Engineer: A β-strand with a free edge offers backbone hydrogen bonds, but a binder must reach them while fitting the greasy and charged side chains nearby. That is the problem posed by this disease resistance protein from Sesamum, possibly one domain of it.

The target sequence is: MPQLRHLTVAGRAVLPDPIVTQDSIVMQNLQTLSNIRNFRCTMDIIKRVPNLKKLRICYFGEDRSAEWSYYCLHNVVRLPKLETLFLEVEDFLSLKNITFPTSLKKLTLMYCSIPWEEITVIGSLPNLEVLKLHYNAVKGPEWSQVEGQFLRLKVLGIWKSDLVRLESRKYALS

The starting minibinder is: MKFEPLEFEGYDVKIVASEDGKSPAFILTEKDNPDEPAAVILRPDGSIIGFPDAKEVDPKDLTPEQLEEFKKAYELLLED

Predicted structure:
Amino acid sequence: MPQLRHLTVAGRAVLPDPIVTQDSIVMQNLQTLSNIRNFRCTMDIIKRVPNLKKLRICYFGEDRSAEWSYYCLHNVVRLPKLETLFLEVEDFLSLKNITFPTSLKKLTLMYCSIPWEEITVIGSLPNLEVLKLHYNAVKGPEWSQVEGQFLRLKVLGIWKSDLVRLESRKYALS
Amino acid sequence: MKFEPLEFEGYDVKIVASEDGKSPAFILTEKDNPDEPAAVILRPDGSIIGFPDAKEVDPKDLTPEQLEEFKKAYELLLED
């Protein structure tokens, strides 16, 4: 397991035993964790994947905790090399429950139902280049862009959304 | 000069610009969901074009530099 670079978990699986059961194992080569359901971002797990670049996680099912604090999403900021985050949440997610690392370049959100007033959390990310919003990941018919946000964004994708009006930042360029 | 249409699997493409006319962007609409916004590809200056105030642009009016930037942005959109 120490040489593992990419781990994709099918269905409703939890993390493999070596990550959970051995306190001293650090997976230095692990760059991708994908399709992890109901992932707990505990510091014990975070410390074992110091070079992780891509994380794809989802939160759904009858075994999902009603308390977001159980998943320790504030620790996501502790992934110092994380460049890509995919986050699927079957119901509602407030961005107060997660802290994004400044290294993040790509963010994909699916279902989450985040209100547009919370978008400034994402828009303040200094290196974000790609934002993909699927299935009312951010929900509501109108978005008024705040000036000084999304400064490095190159791609914005919005699919399956109730958004009908985006008020753009007006340019004062000469 | 000639502009070849880009194939966007499952999408209809509209090229639009802001009211200042300087920064084209591309709106992709899923063929199965024509009434829903699909994607907005940003311009070199990082601005996001608001809708419904965007104005459609003839593809032949784009510079080669603008087409290259669109191609790069579309490739980023397709990456996982």

How does it sit?

Analyst: All structures and binding outcomes here are a model's estimates, not measurements. Residues numbered above 100 are the target's, and the rest are the binder's unless I say otherwise. The binder's fourth strand and following loop pair with the target, A38 to I158, V40 to L156 and L42 to K154. Loop residues I48 and F51 cover L166, while helix residues L76 and L77 lie against V155. This is our first template.

Engineer: What is your verdict on F51Y/P52E/L77Y: a help, a hindrance or neither?

Analyst: A predicted hindrance. F51 lay against L166, P52 grazed R165, and L77 touched V155 and W159. The mutant has no reliable pose, so its new contacts are unknown and no single replacement can be blamed.

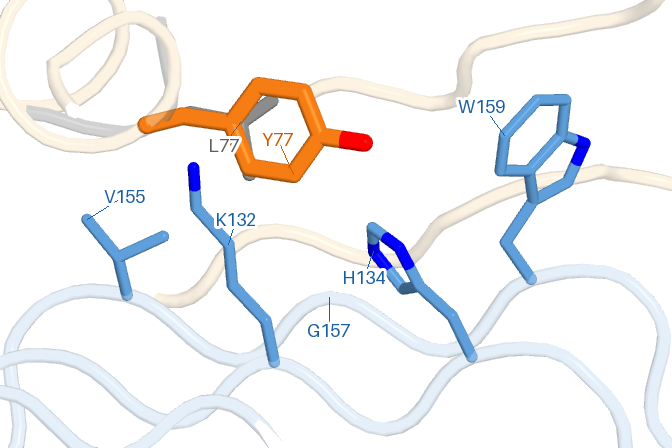
L77Y near target K132, V155 and W159, with the old side chain gray, the new one orange and target residues blue. In every panel, a dashed line is a polar contact in that particular model; a bond that most other predictions lack is treated as absent in the text.

Engineer: Verdict on E30D/A38G/L42I?

Analyst: Detrimental, as modelled. In its loop, D30 keeps the salt bridge to K160 but leaves W159. G38 and I42 lose their backbone bonds, and A39 and I41 pair with the target instead. Flexible glycine or branched isoleucine may unsettle the original pairing.

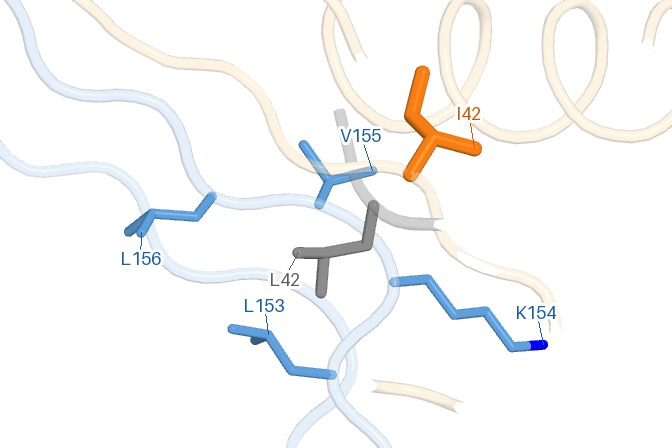
L42I beside target L153, K154, V155 and L156.

Engineer: Is A38F/E79Q expected to keep, gain or lose binding?

Analyst: It is likely to lose binding. F38 rests against I158 and W159 without alanine's backbone bond, and Y11 loses its hydrogen bond to W159. Near the binder's end, neutral Q79 keeps the backbone bond to K132 but gives up the K106 salt bridge. Either replacement could be responsible.

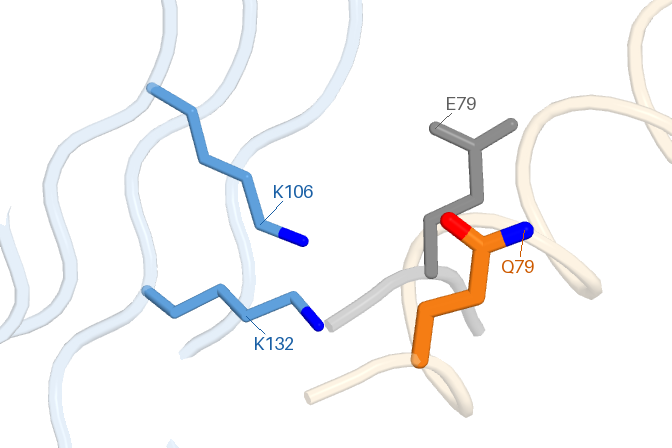
E79Q with target K106 and K132.

Engineer: Does D45L/I49V/G50S improve binding?

Analyst: Yes, greatly, by prediction, and this mutant becomes the template. All three replacements are in the loop after the fourth strand. D45 had no stable partner, whereas L45 meets L153; V49 and S50 only brush the target around L166. The pairing slides along, joining A38 to K160, V40 to I158 and L42 to L156. Trading a charge for leucine plausibly suits this greasy patch, though its share of the gain is unknown.

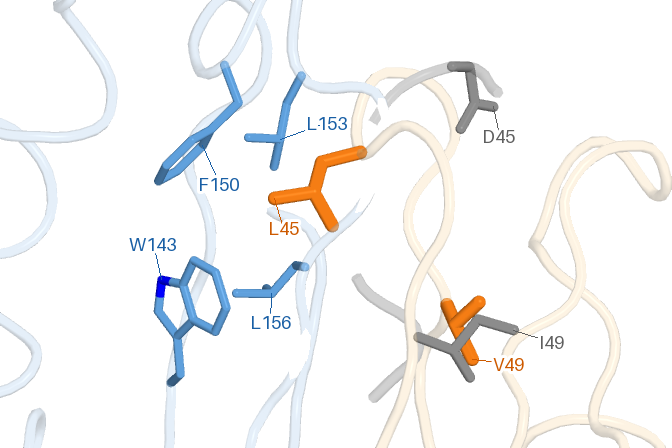
D45L and I49V near target W143, F150, L153 and L156, with the old binder laid onto the new pose.

Engineer: Judge E30Q/L42K: does binding drop?

Analyst: Yes, predicted binding drops sharply. Q30 loses the salt bridge to K160. K42 leaves L156 and bonds to the K154 backbone, as the strand slips back toward its starting alignment. Lysine seems a poor substitute for leucine against L156, but the lost charge may matter too.

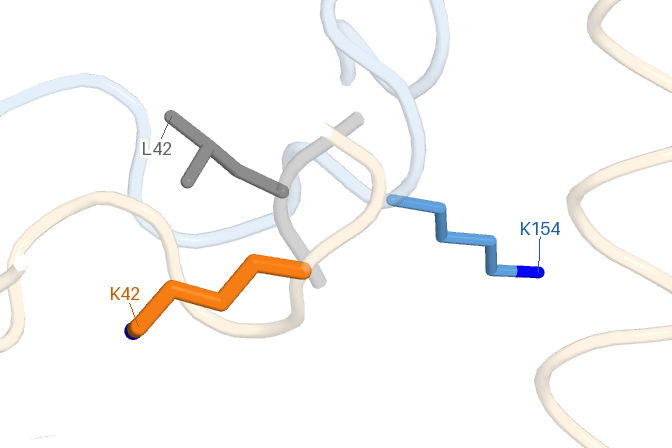
L42K near target K154, with the old binder laid onto the new pose.

Engineer: And L42V alone: help, hindrance or neither?

Analyst: The model calls it a hindrance. Leucine had both a backbone bond and side-chain contact with L156, while valine merely grazes K154. The pairing at A38 and V40 goes too. Leucine's length and shape probably help hold this alignment.

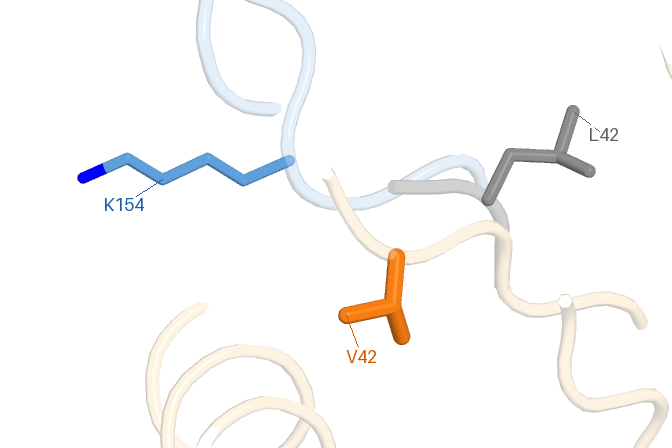
L42V near target K154, with the old binder laid onto the new pose.

Engineer: Your verdict on E19D/F51W/L76Y?

Analyst: Computed to be detrimental. Loop residue D19 loses a faint contact with S168 and K170. W51 still covers L163, V164 and L166 and adds R165, but lacks the backbone bond to L166. Y76 touches V130 and V155 as leucine did. The larger rings may fit less well, though neither is tested alone.

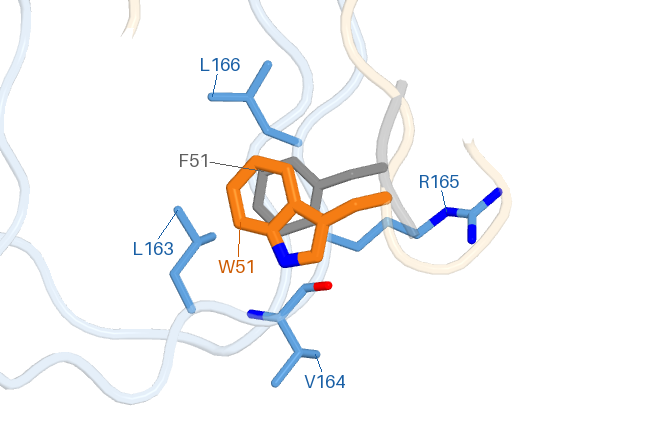
F51W against target L163, V164, R165 and L166.

Engineer: Should S50Y/F51R/A73W keep, gain or lose binding?

Analyst: It is likely to lose a great deal. Y50 takes over the backbone bond to L166, and W73, in the helix, stays against V155. R51 abandons phenylalanine's hydrophobic contacts and puts a positive charge near R165, while the template's strand pairing is lost. Repulsion is a plausible contributor.

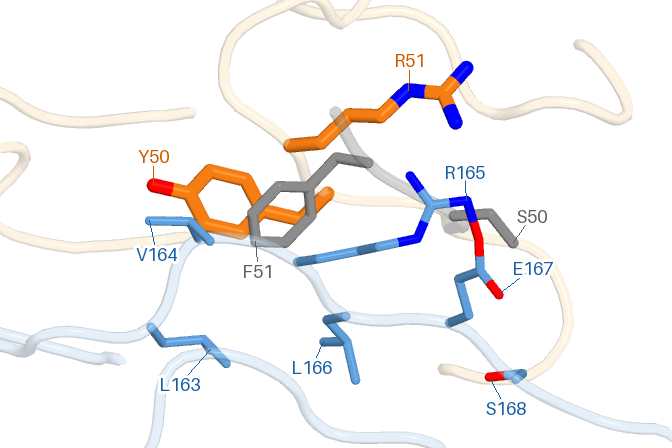
F51R and S50Y along target L163 to S168.

Engineer: Does I41M/E79D/D80S improve binding?

Analyst: No, it is predicted to make binding far worse. Like isoleucine, M41 touches the target only lightly. D79 keeps the K106 salt bridge but loses its backbone bonds to K106 and K132, and S80 loses the salt bridge to target R56. The pose moves and L42 leaves L156, so both strand and tail are disturbed.

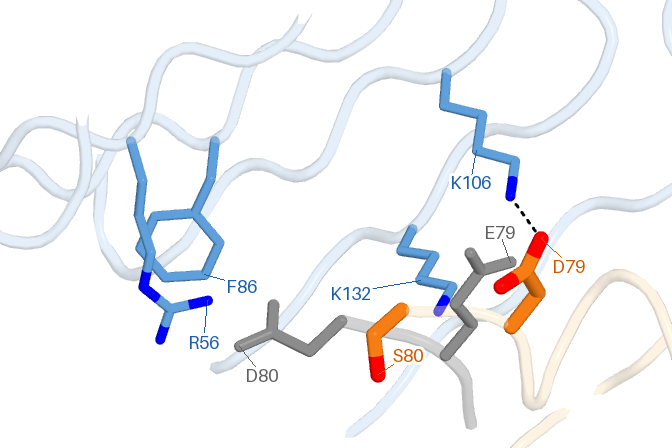
D80S and E79D near target R56, F86, K106 and K132.

Engineer: Judge R43D: does binding drop?

Analyst: Yes, it drops in the model. This loop arginine only skimmed K154, and aspartate only skims L153. The pose shifts, costing E30 and A38 their bonds to K160 and A39 its contact with W159. The local contacts do not explain why.

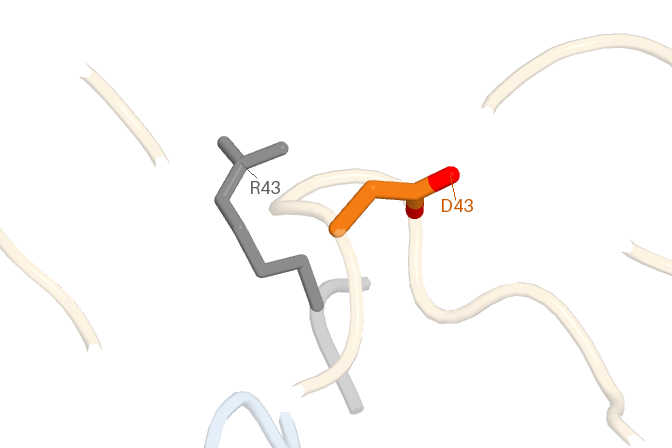
R43D, with the old binder laid onto the new pose and no target residue close enough to draw.

Engineer: Is A39I a help, a hindrance or neither?

Analyst: A large predicted help, so it joins the template. A39 lay against W159; in the shifted pose, I39 bonds to the I158 backbone and A38 meets W159. E36 replaces E30 as the partner of K160, and K22 forms a salt bridge with E147. Isoleucine favors strands and may stabilize this alignment. The backbone bond alone seems insufficient, since A39 made it in mutants that fared worse.

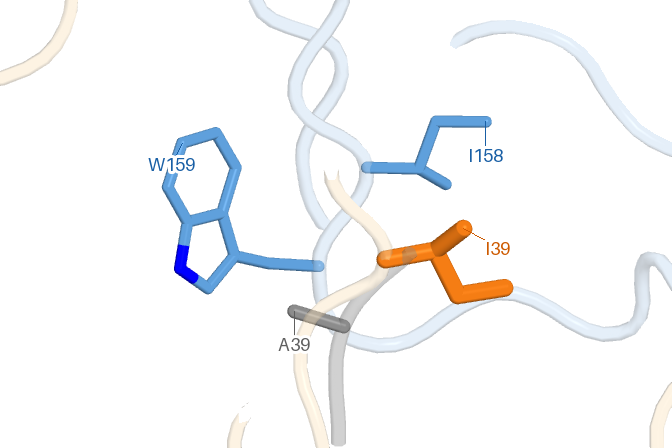
A39I beside target I158 and W159.

Engineer: Verdict on A38M?

Analyst: About neutral, by prediction, so the template stays. Methionine lies against W159 just as alanine does, and F51 loses contact with R165. The longer side chain appears to add nothing useful.

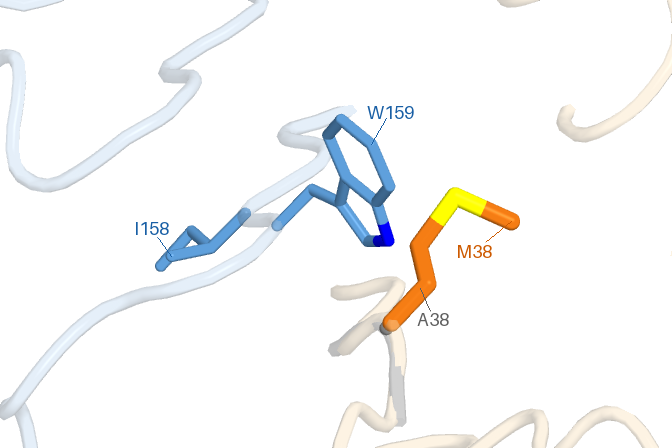
A38M beside target I158 and W159.

Engineer: Is E36D/L45I expected to keep, gain or lose binding?

Analyst: It is likely to gain, and both replacements enter the template. In the loop before the strand, D36 keeps the salt bridge and also nestles against K160. L45 touched W143, Q145 and F150; I45 trades W143 for L166 and adds a backbone hydrogen bond to S168. Both may fit more snugly, but the credit cannot be divided.

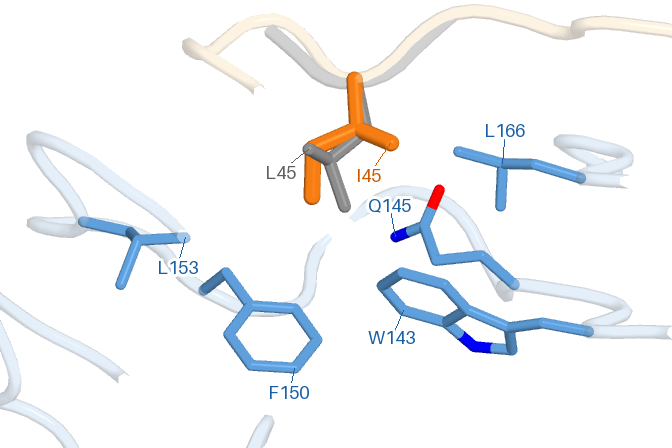
L45I among target W143, Q145, F150, L153 and L166.

Engineer: Does R43F improve binding?

Analyst: No, modelled binding gets worse. Arginine lay along L153 and hydrogen-bonded to its backbone. Phenylalanine reaches F150, L153, K154 and L156 and gains a backbone bond to K154. However, I45 leaves F150, and the K22–E147 and S47–S168 links break. The ring may gain its contacts at its neighbors' expense.

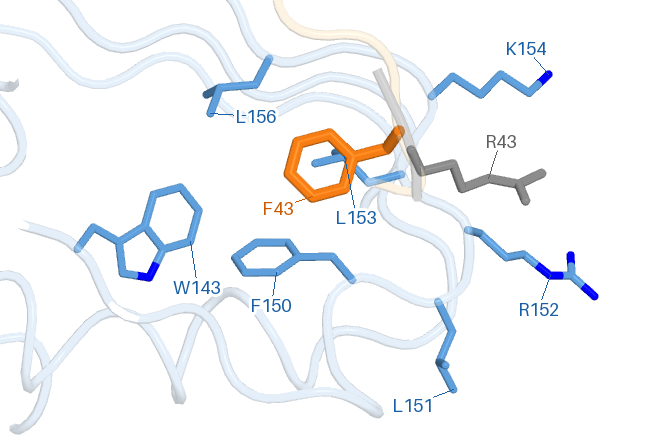
R43F near target F150, L153, K154 and L156.

Engineer: Judge A38P/A73L/D80E: does binding drop?

Analyst: Yes, steeply, as computed. P38 still touches W159, L73 moves from V155 to K154, and E80, like aspartate, hardly reaches K106 or target K54. The pose shifts, and I45 loses Q145 and L166. Proline may distort the strand, or leucine may crowd the helix contact.

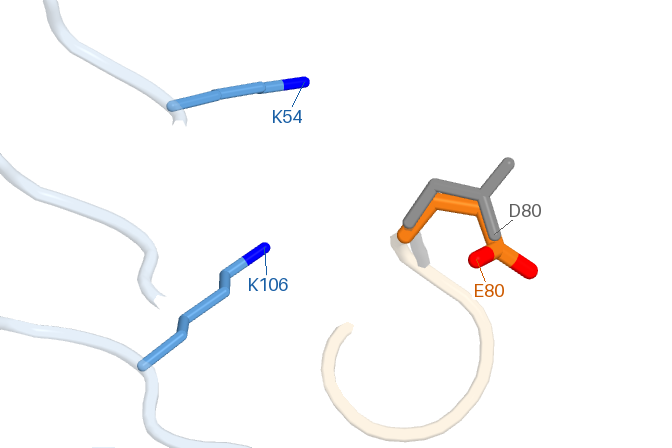
D80E near target K54 and K106.

Engineer: And A38M/R43F together: help, hindrance or neither?

Analyst: A predicted hindrance. M38 keeps alanine's contact with W159, and F43 again swaps arginine's hydrogen bond for a spread across F150 to L156. I45 again leaves F150, and the K22 salt bridge breaks. The single mutants point to R43F as the likelier cause.

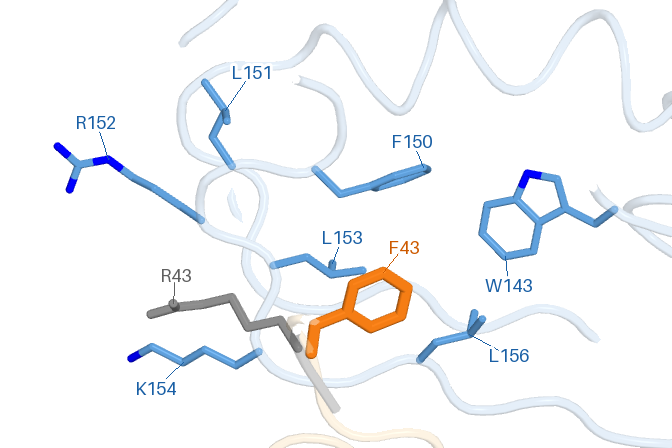
R43F in the double mutant, near target F150, L153, K154 and L156.

Engineer: Which design comes out best overall?

Analyst: The one carrying E36D/A39I/D45I/I49V/G50S. It is predicted to bind far better than the start, with a confidently modelled interface.

Its sequence is: MKFEPLEFEGYDVKIVASEDGKSPAFILTEKDNPDDPAIVILRPIGSIVSFPDAKEVDPKDLTPEQLEEFKKAYELLLED

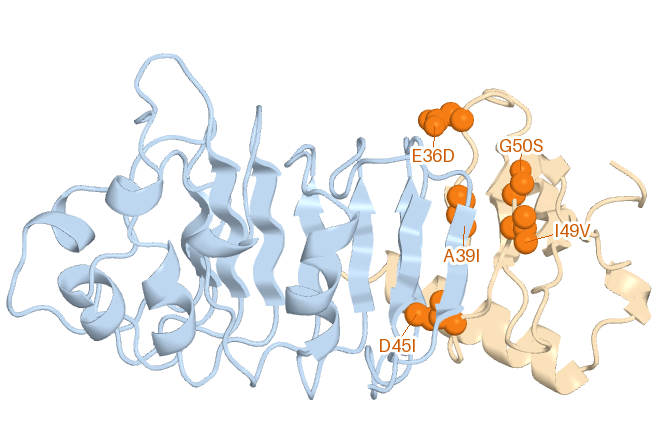
The final complex, with the target pale blue, the binder pale orange and side chains that differ from the start as orange spheres.

Engineer: So what does this target want from a binder?

Analyst: The predictions favor a paired strand, with I39 bonded to the backbone of I158 and I41 to that of L156. Alanine suffices at 38 against W159, while leucine is preferred at 42 and arginine at 43. In the following loop, they favor an aliphatic residue at 45 against F150 and L166, backbone pairing from I48, and phenylalanine at 51 over L163, V164 and L166. On the helix, A73, L76 and L77 cover V155. At the rim, an acid at 36 meets K160 and a base at 22 meets E147.

They argue against valine at 42 and aspartate or phenylalanine at 43. Less certainly, because these came with other replacements, they disfavor glycine or proline at 38, lysine at 42, arginine at 51, bulkier helix residues and altered acids in the tail. Above all, an added contact is worth little if it displaces those around it.